Side-chain swaps in a nanobody against a DUF4177 domain-containing protein

The target is a DUF4177 domain-containing protein from unclassified Chloroflexota.

Target sequence, possibly one domain of the protein: MQPFEYTRRHLRKDEMAARFDKVVGEMNEAGWELARIVPTYGYIRTFWEQQGRGPFNGSYLVFRRQKQESEVL

Starting nanobody, numbered sequentially rather than by an antibody scheme: QVQLVESGGGSVQAGGSLRLSCAASGSWPNPPFEGWYRQAPGKQRELVAAITMQGGTLYADFVKGRFTISRDNAKNTVYLQMNSLKPEDTAVYYCKAHGHKFKRKPEVYVYWGQGTQVTVSS

Predicted complex (target, then binder):
Amino acid sequence: MQPFEYTRRHLRKDEMAARFDKVVGEMNEAGWELARIVPTYGYIRTFWEQQGRGPFNGSYLVFRRQKQESEVL
Amino acid sequence: QVQLVESGGGSVQAGGSLRLSCAASGSWPNPPFEGWYRQAPGKQRELVAAITMQGGTLYADFVKGRFTISRDNAKNTVYLQMNSLKPEDTAVYYCKAHGHKFKRKPEVYVYWGQGTQVTVSS
């Protein structure tokens, strides 16, 4: 089993429906497959609370491909 | 040769439910399904829900908790449970999958289903 390399792209919540296909398609053309979707959240700061997980605001699309073993010239 | 077969579309009244299925057939032993898209007349195709083999999901903002994507790896099938349907959900729904054909070369192939009509009347 060959090791994988990973990269990611972020989609904001307000663009996901319109841009998902284009982003995944471009990555597929470059040989990357979508492997994971990881939700992202905003930041909450209240008067009594410094910080916490805010509302869902998008997702990381994590792509993978197998590393090429014989790329040496 | 690989085919994605959608089923479960149809007509319902607003507030109703439908369950879409997308099954992969052919020489694909376990294709990584990507999810469901929809296209209404005169509009661009847009994502509805995505799912990966590792179980991550993503929903378009307009879903607002009404739809649930799931998969059954034993059956090579992905489902979209659609609840609280609205007239604006009327569209042709497509499933999409991608995968590598040959393990020695990283070629990614993309496959689309033929689409299933969903019609929601007031």

All structures and binding outcomes here are computed predictions, and none was measured experimentally.

1. Binder Q54 in CDR2 rests against target R36, while P106 in CDR3 only grazes target G31 and Q68. What does Q54A + P106T do? Prediction: modelled binding is about the same, and the starting design remains the incumbent. A54 just brushes target A35, and T106 is as marginal as the proline was. The glutamine's contact with R36 probably contributes little.

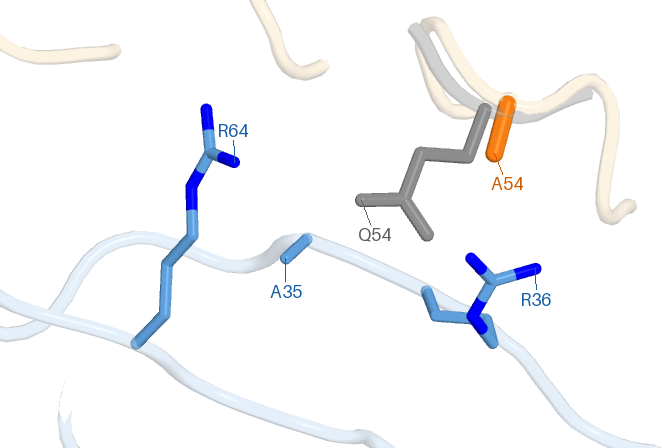
Q54A near target A35, R36 and R64, with the old side chain in gray, the new one in orange and target residues in blue. Throughout, dashed lines are the polar contacts of just the one model drawn; only those that persist from model to model count as bonds in the text.

2. Binder L58 in CDR2 sits against a hydrophobic patch formed by the target's helical M16 and F20 and its strand residue I37. How does L58F fare? Prediction: a large predicted loss, so leucine stays. The variant cannot be placed reliably on the target. A rigid aromatic ring may be too bulky for the space between helix and strand.

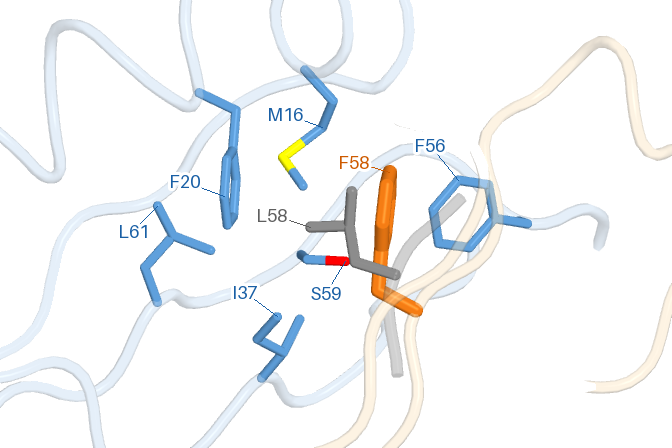
L58F among target M16, F20, I37 and L61.

3. L58R puts a long, positively charged side chain where the binder's leucine meets target M16, F20 and I37. What follows? Prediction: the swap is predicted to diminish binding sharply and is discarded. No dependable binding arrangement emerges, plausibly because burying a charge among nonpolar side chains is costly.

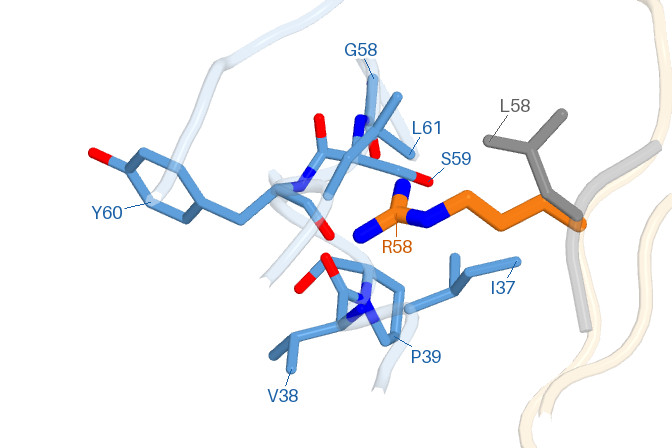
L58R overlaid on the incumbent's pose, near target I37, P39, S59 and L61.

4. Neither binder P32 in CDR1 nor G99 in CDR3 keeps a steady contact with the target. What is the effect of P32I + G99P? Prediction: predicted affinity is lower, and the incumbent stands. The variant's placement is uncertain, so contacts offer no explanation. Removing one proline and adding another could alter the shapes of the loops.

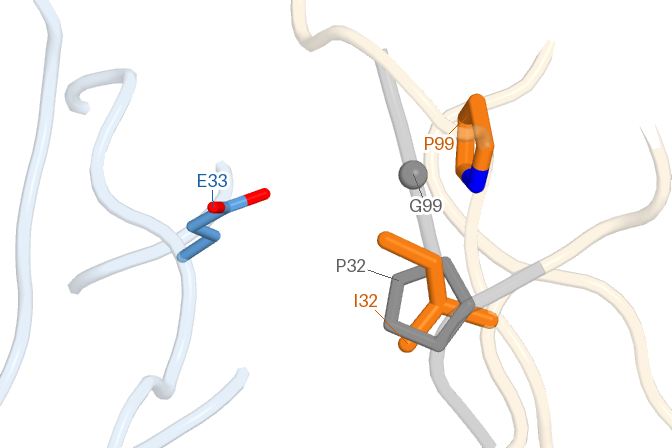
P32I + G99P, shown with target E33.

5. In CDR2, binder G56 lightly touches target I37, and L58 lies on target M16, F20 and I37. What happens with G56Y + L58N? Prediction: the modelled interface deteriorates severely, and neither swap is kept. There is no trustworthy pose to inspect. Polar asparagine may suit the hydrophobic patch poorly, and tyrosine may crowd the glycine's site, but the effects cannot be separated.

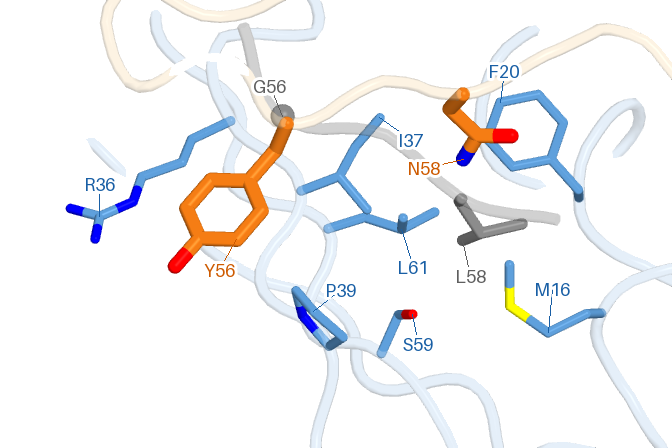
G56Y + L58N beside target M16, F20, R36 and I37.

6. Binder E34 in CDR1 contacts target F20 and lies near the like charge of target D21, while G56 skims target I37. How does E34M + G56M compare with the incumbent? Prediction: predicted affinity is far lower, so the pair is dropped. The binding geometry becomes unclear. Any relief of charge repulsion is apparently outweighed, perhaps by the bulk added at position 56.

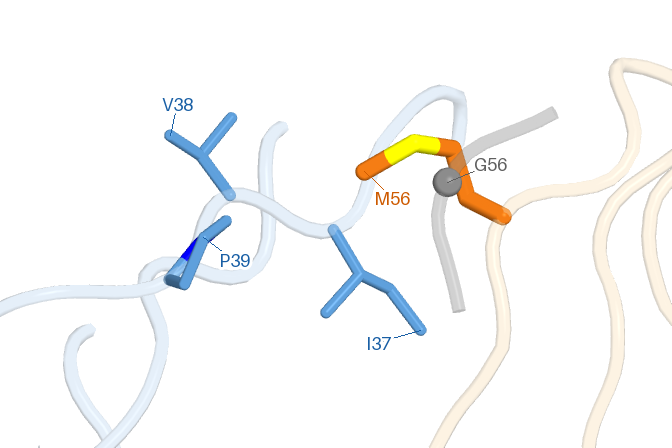
G56M next to target I37, V38 and P39.

7. L58I exchanges the binder leucine on target M16, F20 and I37 for its isomer. What is the result? Prediction: a predicted loss, though smaller than with phenylalanine or arginine, and L58 is retained. Again the complex is not modelled with confidence. Isoleucine is similarly hydrophobic but branches closer to the backbone, which suggests that shape matters here.

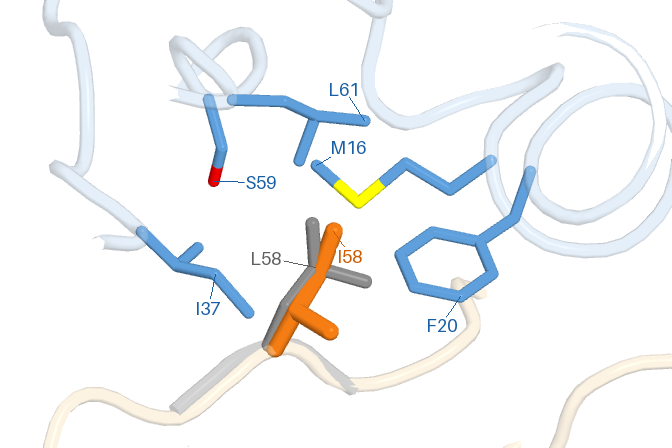
L58I with target M16, F20, I37 and L61.

8. Binder Q54 leans on target R36, and H100 in CDR3 touches and hydrogen-bonds to target E33. What comes of Q54D + H100Y? Prediction: the pair is predicted to boost binding, and this variant becomes the incumbent. D54 forms a salt bridge with R36, while Y100 gives up the hydrogen bond and lies against target E33 and R65. Pairing opposite charges is a likely benefit, although the pose also shifts and neither swap can take sole credit.

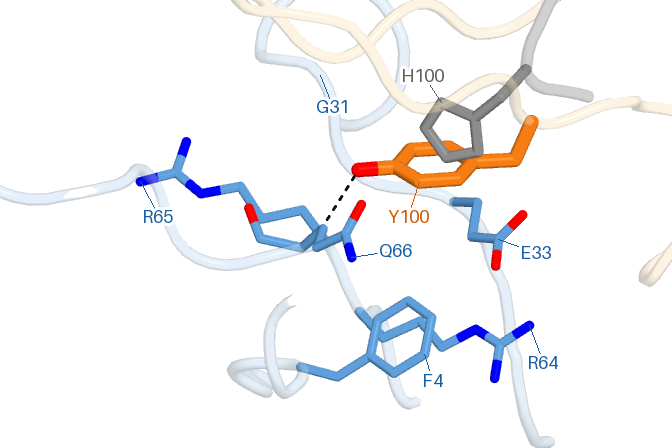
H100Y near target E33, R64, R65 and Q66.

9. Binder G56 makes only glancing contact with target I37, and Y100 rests on target E33 and R65. How does G56L + Y100L perform? Prediction: the predicted loss is large, leaving the incumbent in place. No reliable pose is found. Leucine may be too big for position 56, the aromatic ring may be missed at position 100, or both.

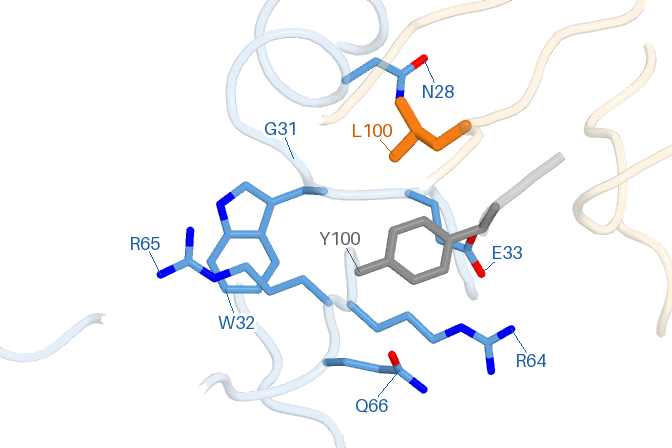
Y100L beside target G31, E33, R65 and Q66.

10. Binder T52 in CDR2 lies along the target strand, touching L34, A35, R36 and I37. What does T52A change? Prediction: the modelled interface improves, and the swap is carried forward. A52 keeps contact with R36 and I37, and neighboring binder M53 now meets target E33 and A35, making a backbone-to-backbone hydrogen bond with A35. The smaller side chain probably lets CDR2 settle closer to the strand.

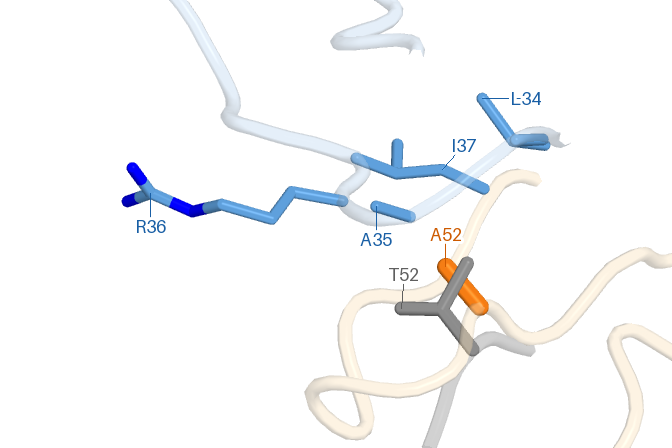
T52A alongside target L34, A35, R36 and I37.

11. Binder N30 in CDR1 just reaches target R64, and T57 in CDR2 grazes target I37. Where does N30P + T57S lead? Prediction: these swaps are predicted to diminish binding and are set aside. P30 has no lasting target contact, and S57 still only grazes I37. Binder Y100 gains contact with target G31, while binder V108 loses contact with target E33. These small changes do not clearly explain the result.

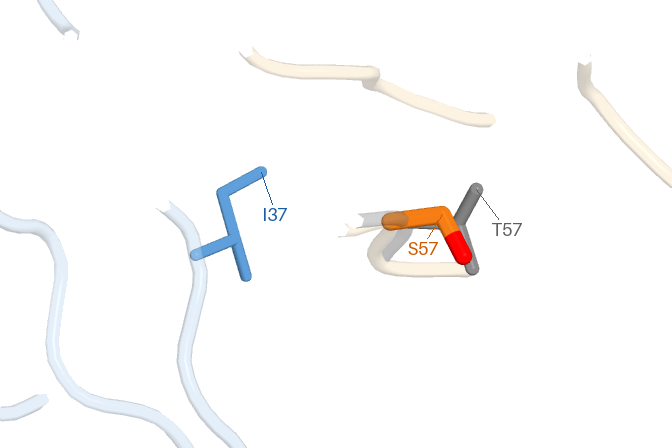
T57S next to target I37.

12. Binder G56 brushes target I37, and K103 in CDR3 has no consistent partner on the target. What is expected of G56S + K103H? Prediction: predicted affinity is higher, and both swaps join the incumbent. S56 nestles against I37 and hydrogen-bonds to its backbone, while H103 remains without a steady contact. Backbone hydrogen bonds also form from binder L47 to target A17 and from binder M53 to target L34, though some CDR3 packing is lost. A small polar side chain plausibly helps fasten CDR2 to the strand, but the serine is not tested alone.

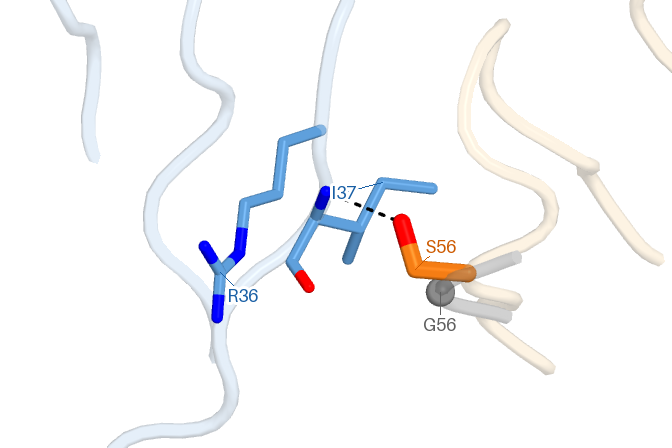
G56S beside target R36 and I37.

13. L58Y places a phenol ring where the binder's leucine contacts target M16, F20 and I37. How does the interface respond? Prediction: the modelled interface deteriorates greatly, and the incumbent keeps L58. Y58 touches target M16, I37 and F56 but not F20. Binder Y37 also loses target F20, and binder L47 loses its backbone hydrogen bond to target A17. The larger ring seems to dislodge the framework from the target helix.

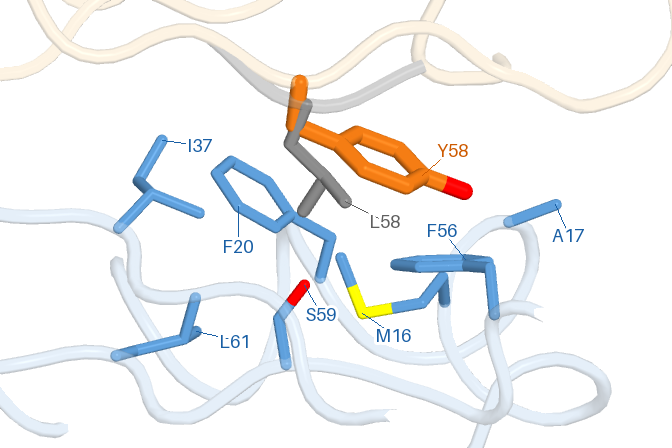
L58Y among target M16, A17, F20, I37 and F56.

14. In CDR3, binder K96 forms a salt bridge with target D21, and F102 lies against target Q2 and Q66. What does K96I + F102I bring? Prediction: a large predicted loss, and neither swap is adopted. The variant has no well-defined position on the target. Isoleucine cannot replace the charge pair, a likely cost, although losing the aromatic ring may also matter.

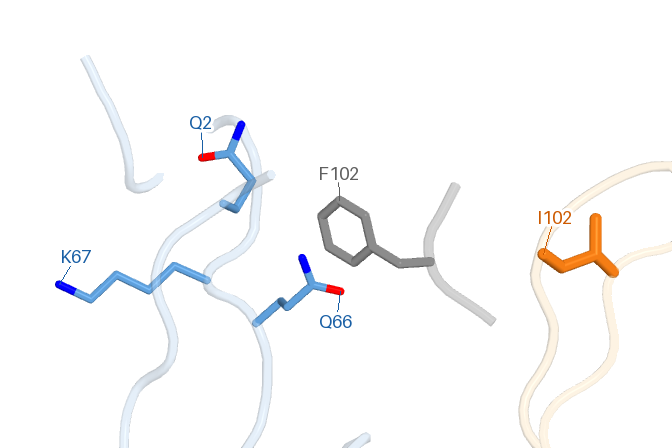
F102I overlaid on the incumbent's pose, near target Q2, Q66 and K67.

15. Binder D54 has a salt bridge to target R36 and a backbone hydrogen bond to target A35, while H98 in CDR3 touches and hydrogen-bonds to target E33. How does D54N + H98Y fare? Prediction: predicted affinity is much lower, so the incumbent holds. N54 keeps the backbone bond and still touches R36, but without the salt bridge. Y98 rests on E33 and hydrogen-bonds to the backbone of target L34. Binder D61 also loses its salt bridge to target K13, and binder Y100 parts from target Q66. The lost charge pairs probably contribute, though each swap's share is unknown.

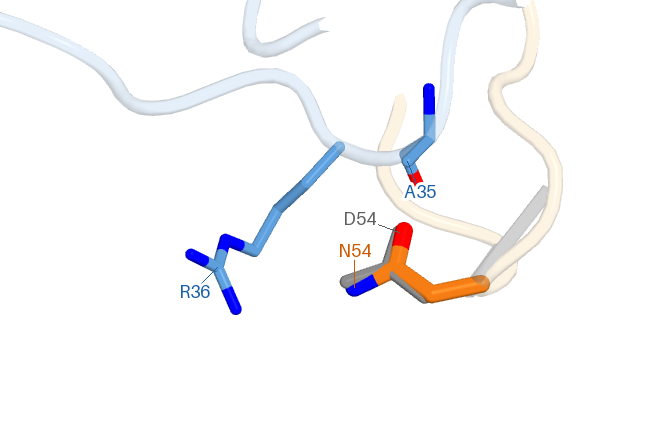
D54N with target A35 and R36.

16. D54F replaces only the binder aspartate that pairs with target R36 and bonds through its backbone to target A35. What is the outcome? Prediction: the swap is predicted to diminish binding greatly, and D54 stays. F54 preserves the backbone bond and lies against A35, but no longer engages R36. This single swap suggests that hydrophobic contact is a poor substitute for the charge pair.

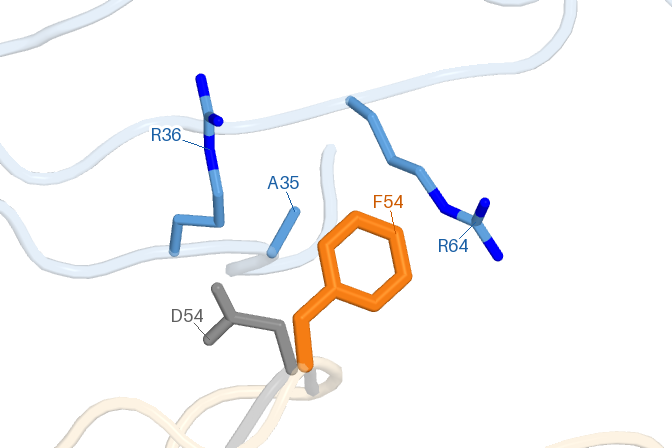
D54F near target A35, R36 and R64.

17. Binder H98 hydrogen-bonds to target E33, and F102 contacts target Q2 and Q66. What results from H98Y + F102L? Prediction: the modelled interface deteriorates, and the incumbent is unchanged. Y98 now lies against target V24 and N28 instead of E33, L102 finds no steady partner, and binder Y100 again loses target Q66. CDR3 appears to sit less well, and either swap could be responsible.

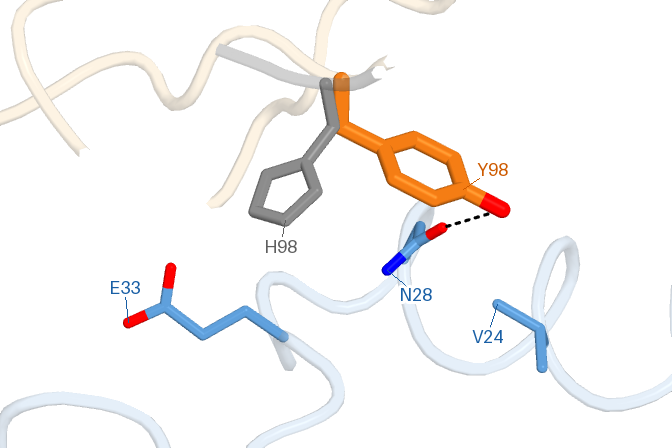
H98Y with target V24, N28 and E33.

18. Binder T57 skims target I37, while L58 covers target M16, F20 and I37. What does T57I + L58Q do? Prediction: the predicted loss is large, and the pair is not kept. The modelled placement is too uncertain to give contacts. A polar amide on the hydrophobic patch is a likely cause, though a cost from I57 cannot be excluded.

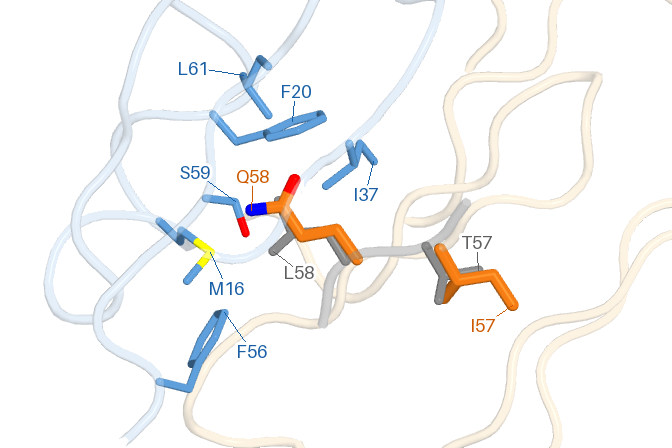
T57I + L58Q overlaid on the incumbent's pose, near target M16, F20 and I37.

19. In CDR2, binder S56 touches target I37 and hydrogen-bonds to its backbone, and Y59 lightly contacts target M16. How does S56P + Y59G compare? Prediction: predicted affinity is far lower, and the incumbent stays. No convincing pose emerges. Proline lacks serine's hydroxyl and restricts the backbone, while glycine removes a ring that may support the loop, so either could unsettle CDR2.

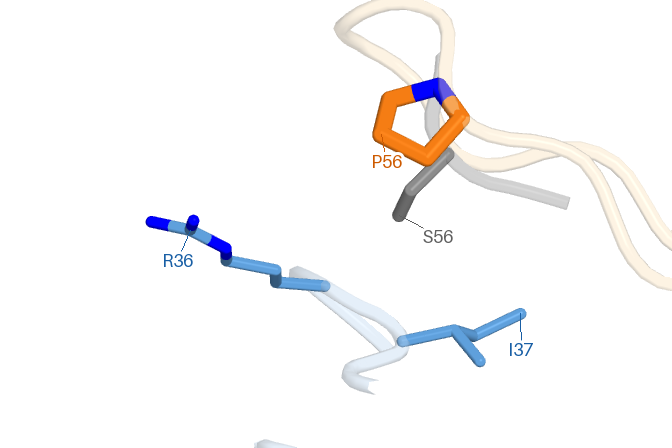
S56P overlaid on the incumbent's pose, beside target R36 and I37.

The best design overall is variant 12, which carries T52A + Q54D + G56S + H100Y + K103H. Its predicted affinity is far higher than that of the starting nanobody, and its interface is modelled with confidence.

Final sequence: QVQLVESGGGSVQAGGSLRLSCAASGSWPNPPFEGWYRQAPGKQRELVAAIAMDGSTLYADFVKGRFTISRDNAKNTVYLQMNSLKPEDTAVYYCKAHGYKFHRKPEVYVYWGQGTQVTVSS

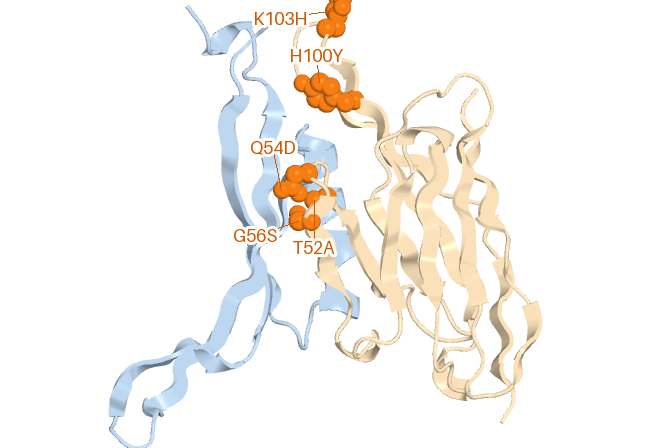
The whole final complex, with the target in pale blue, the binder in pale orange and side chains that differ from the start as orange spheres.

The predictions favor a binder that holds both the target's helix and its neighboring strand. Between them, binder position 58 calls for leucine against target M16, F20 and I37. Along the strand, the favored CDR2 has a small alanine at 52, an aspartate at 54 to pair with target R36, and a serine at 56 to bond to the backbone of target I37. The backbones of binder M53 and D54 add hydrogen bonds to target L34 and A35.

On the helix side, binder Y37, L47 and A50 surround target F20, binder R45 and K96 pair with target D21, and binder D61 pairs with target K13. Of these, only K96 is varied, and never alone. In CDR3, the favored design has H98 hydrogen-bonded to target E33, with the aromatic Y100 and F102 against target Q66. H103 is carried along with no evident role at the interface.

The predictions argue against aromatic, charged, polar or differently branched replacements for binder L58, and against giving up the negative charge at 54. Large side chains or proline at 56, tyrosine at 98 and loss of the positive charge at 96 also accompany predicted losses, though that evidence comes only from paired swaps.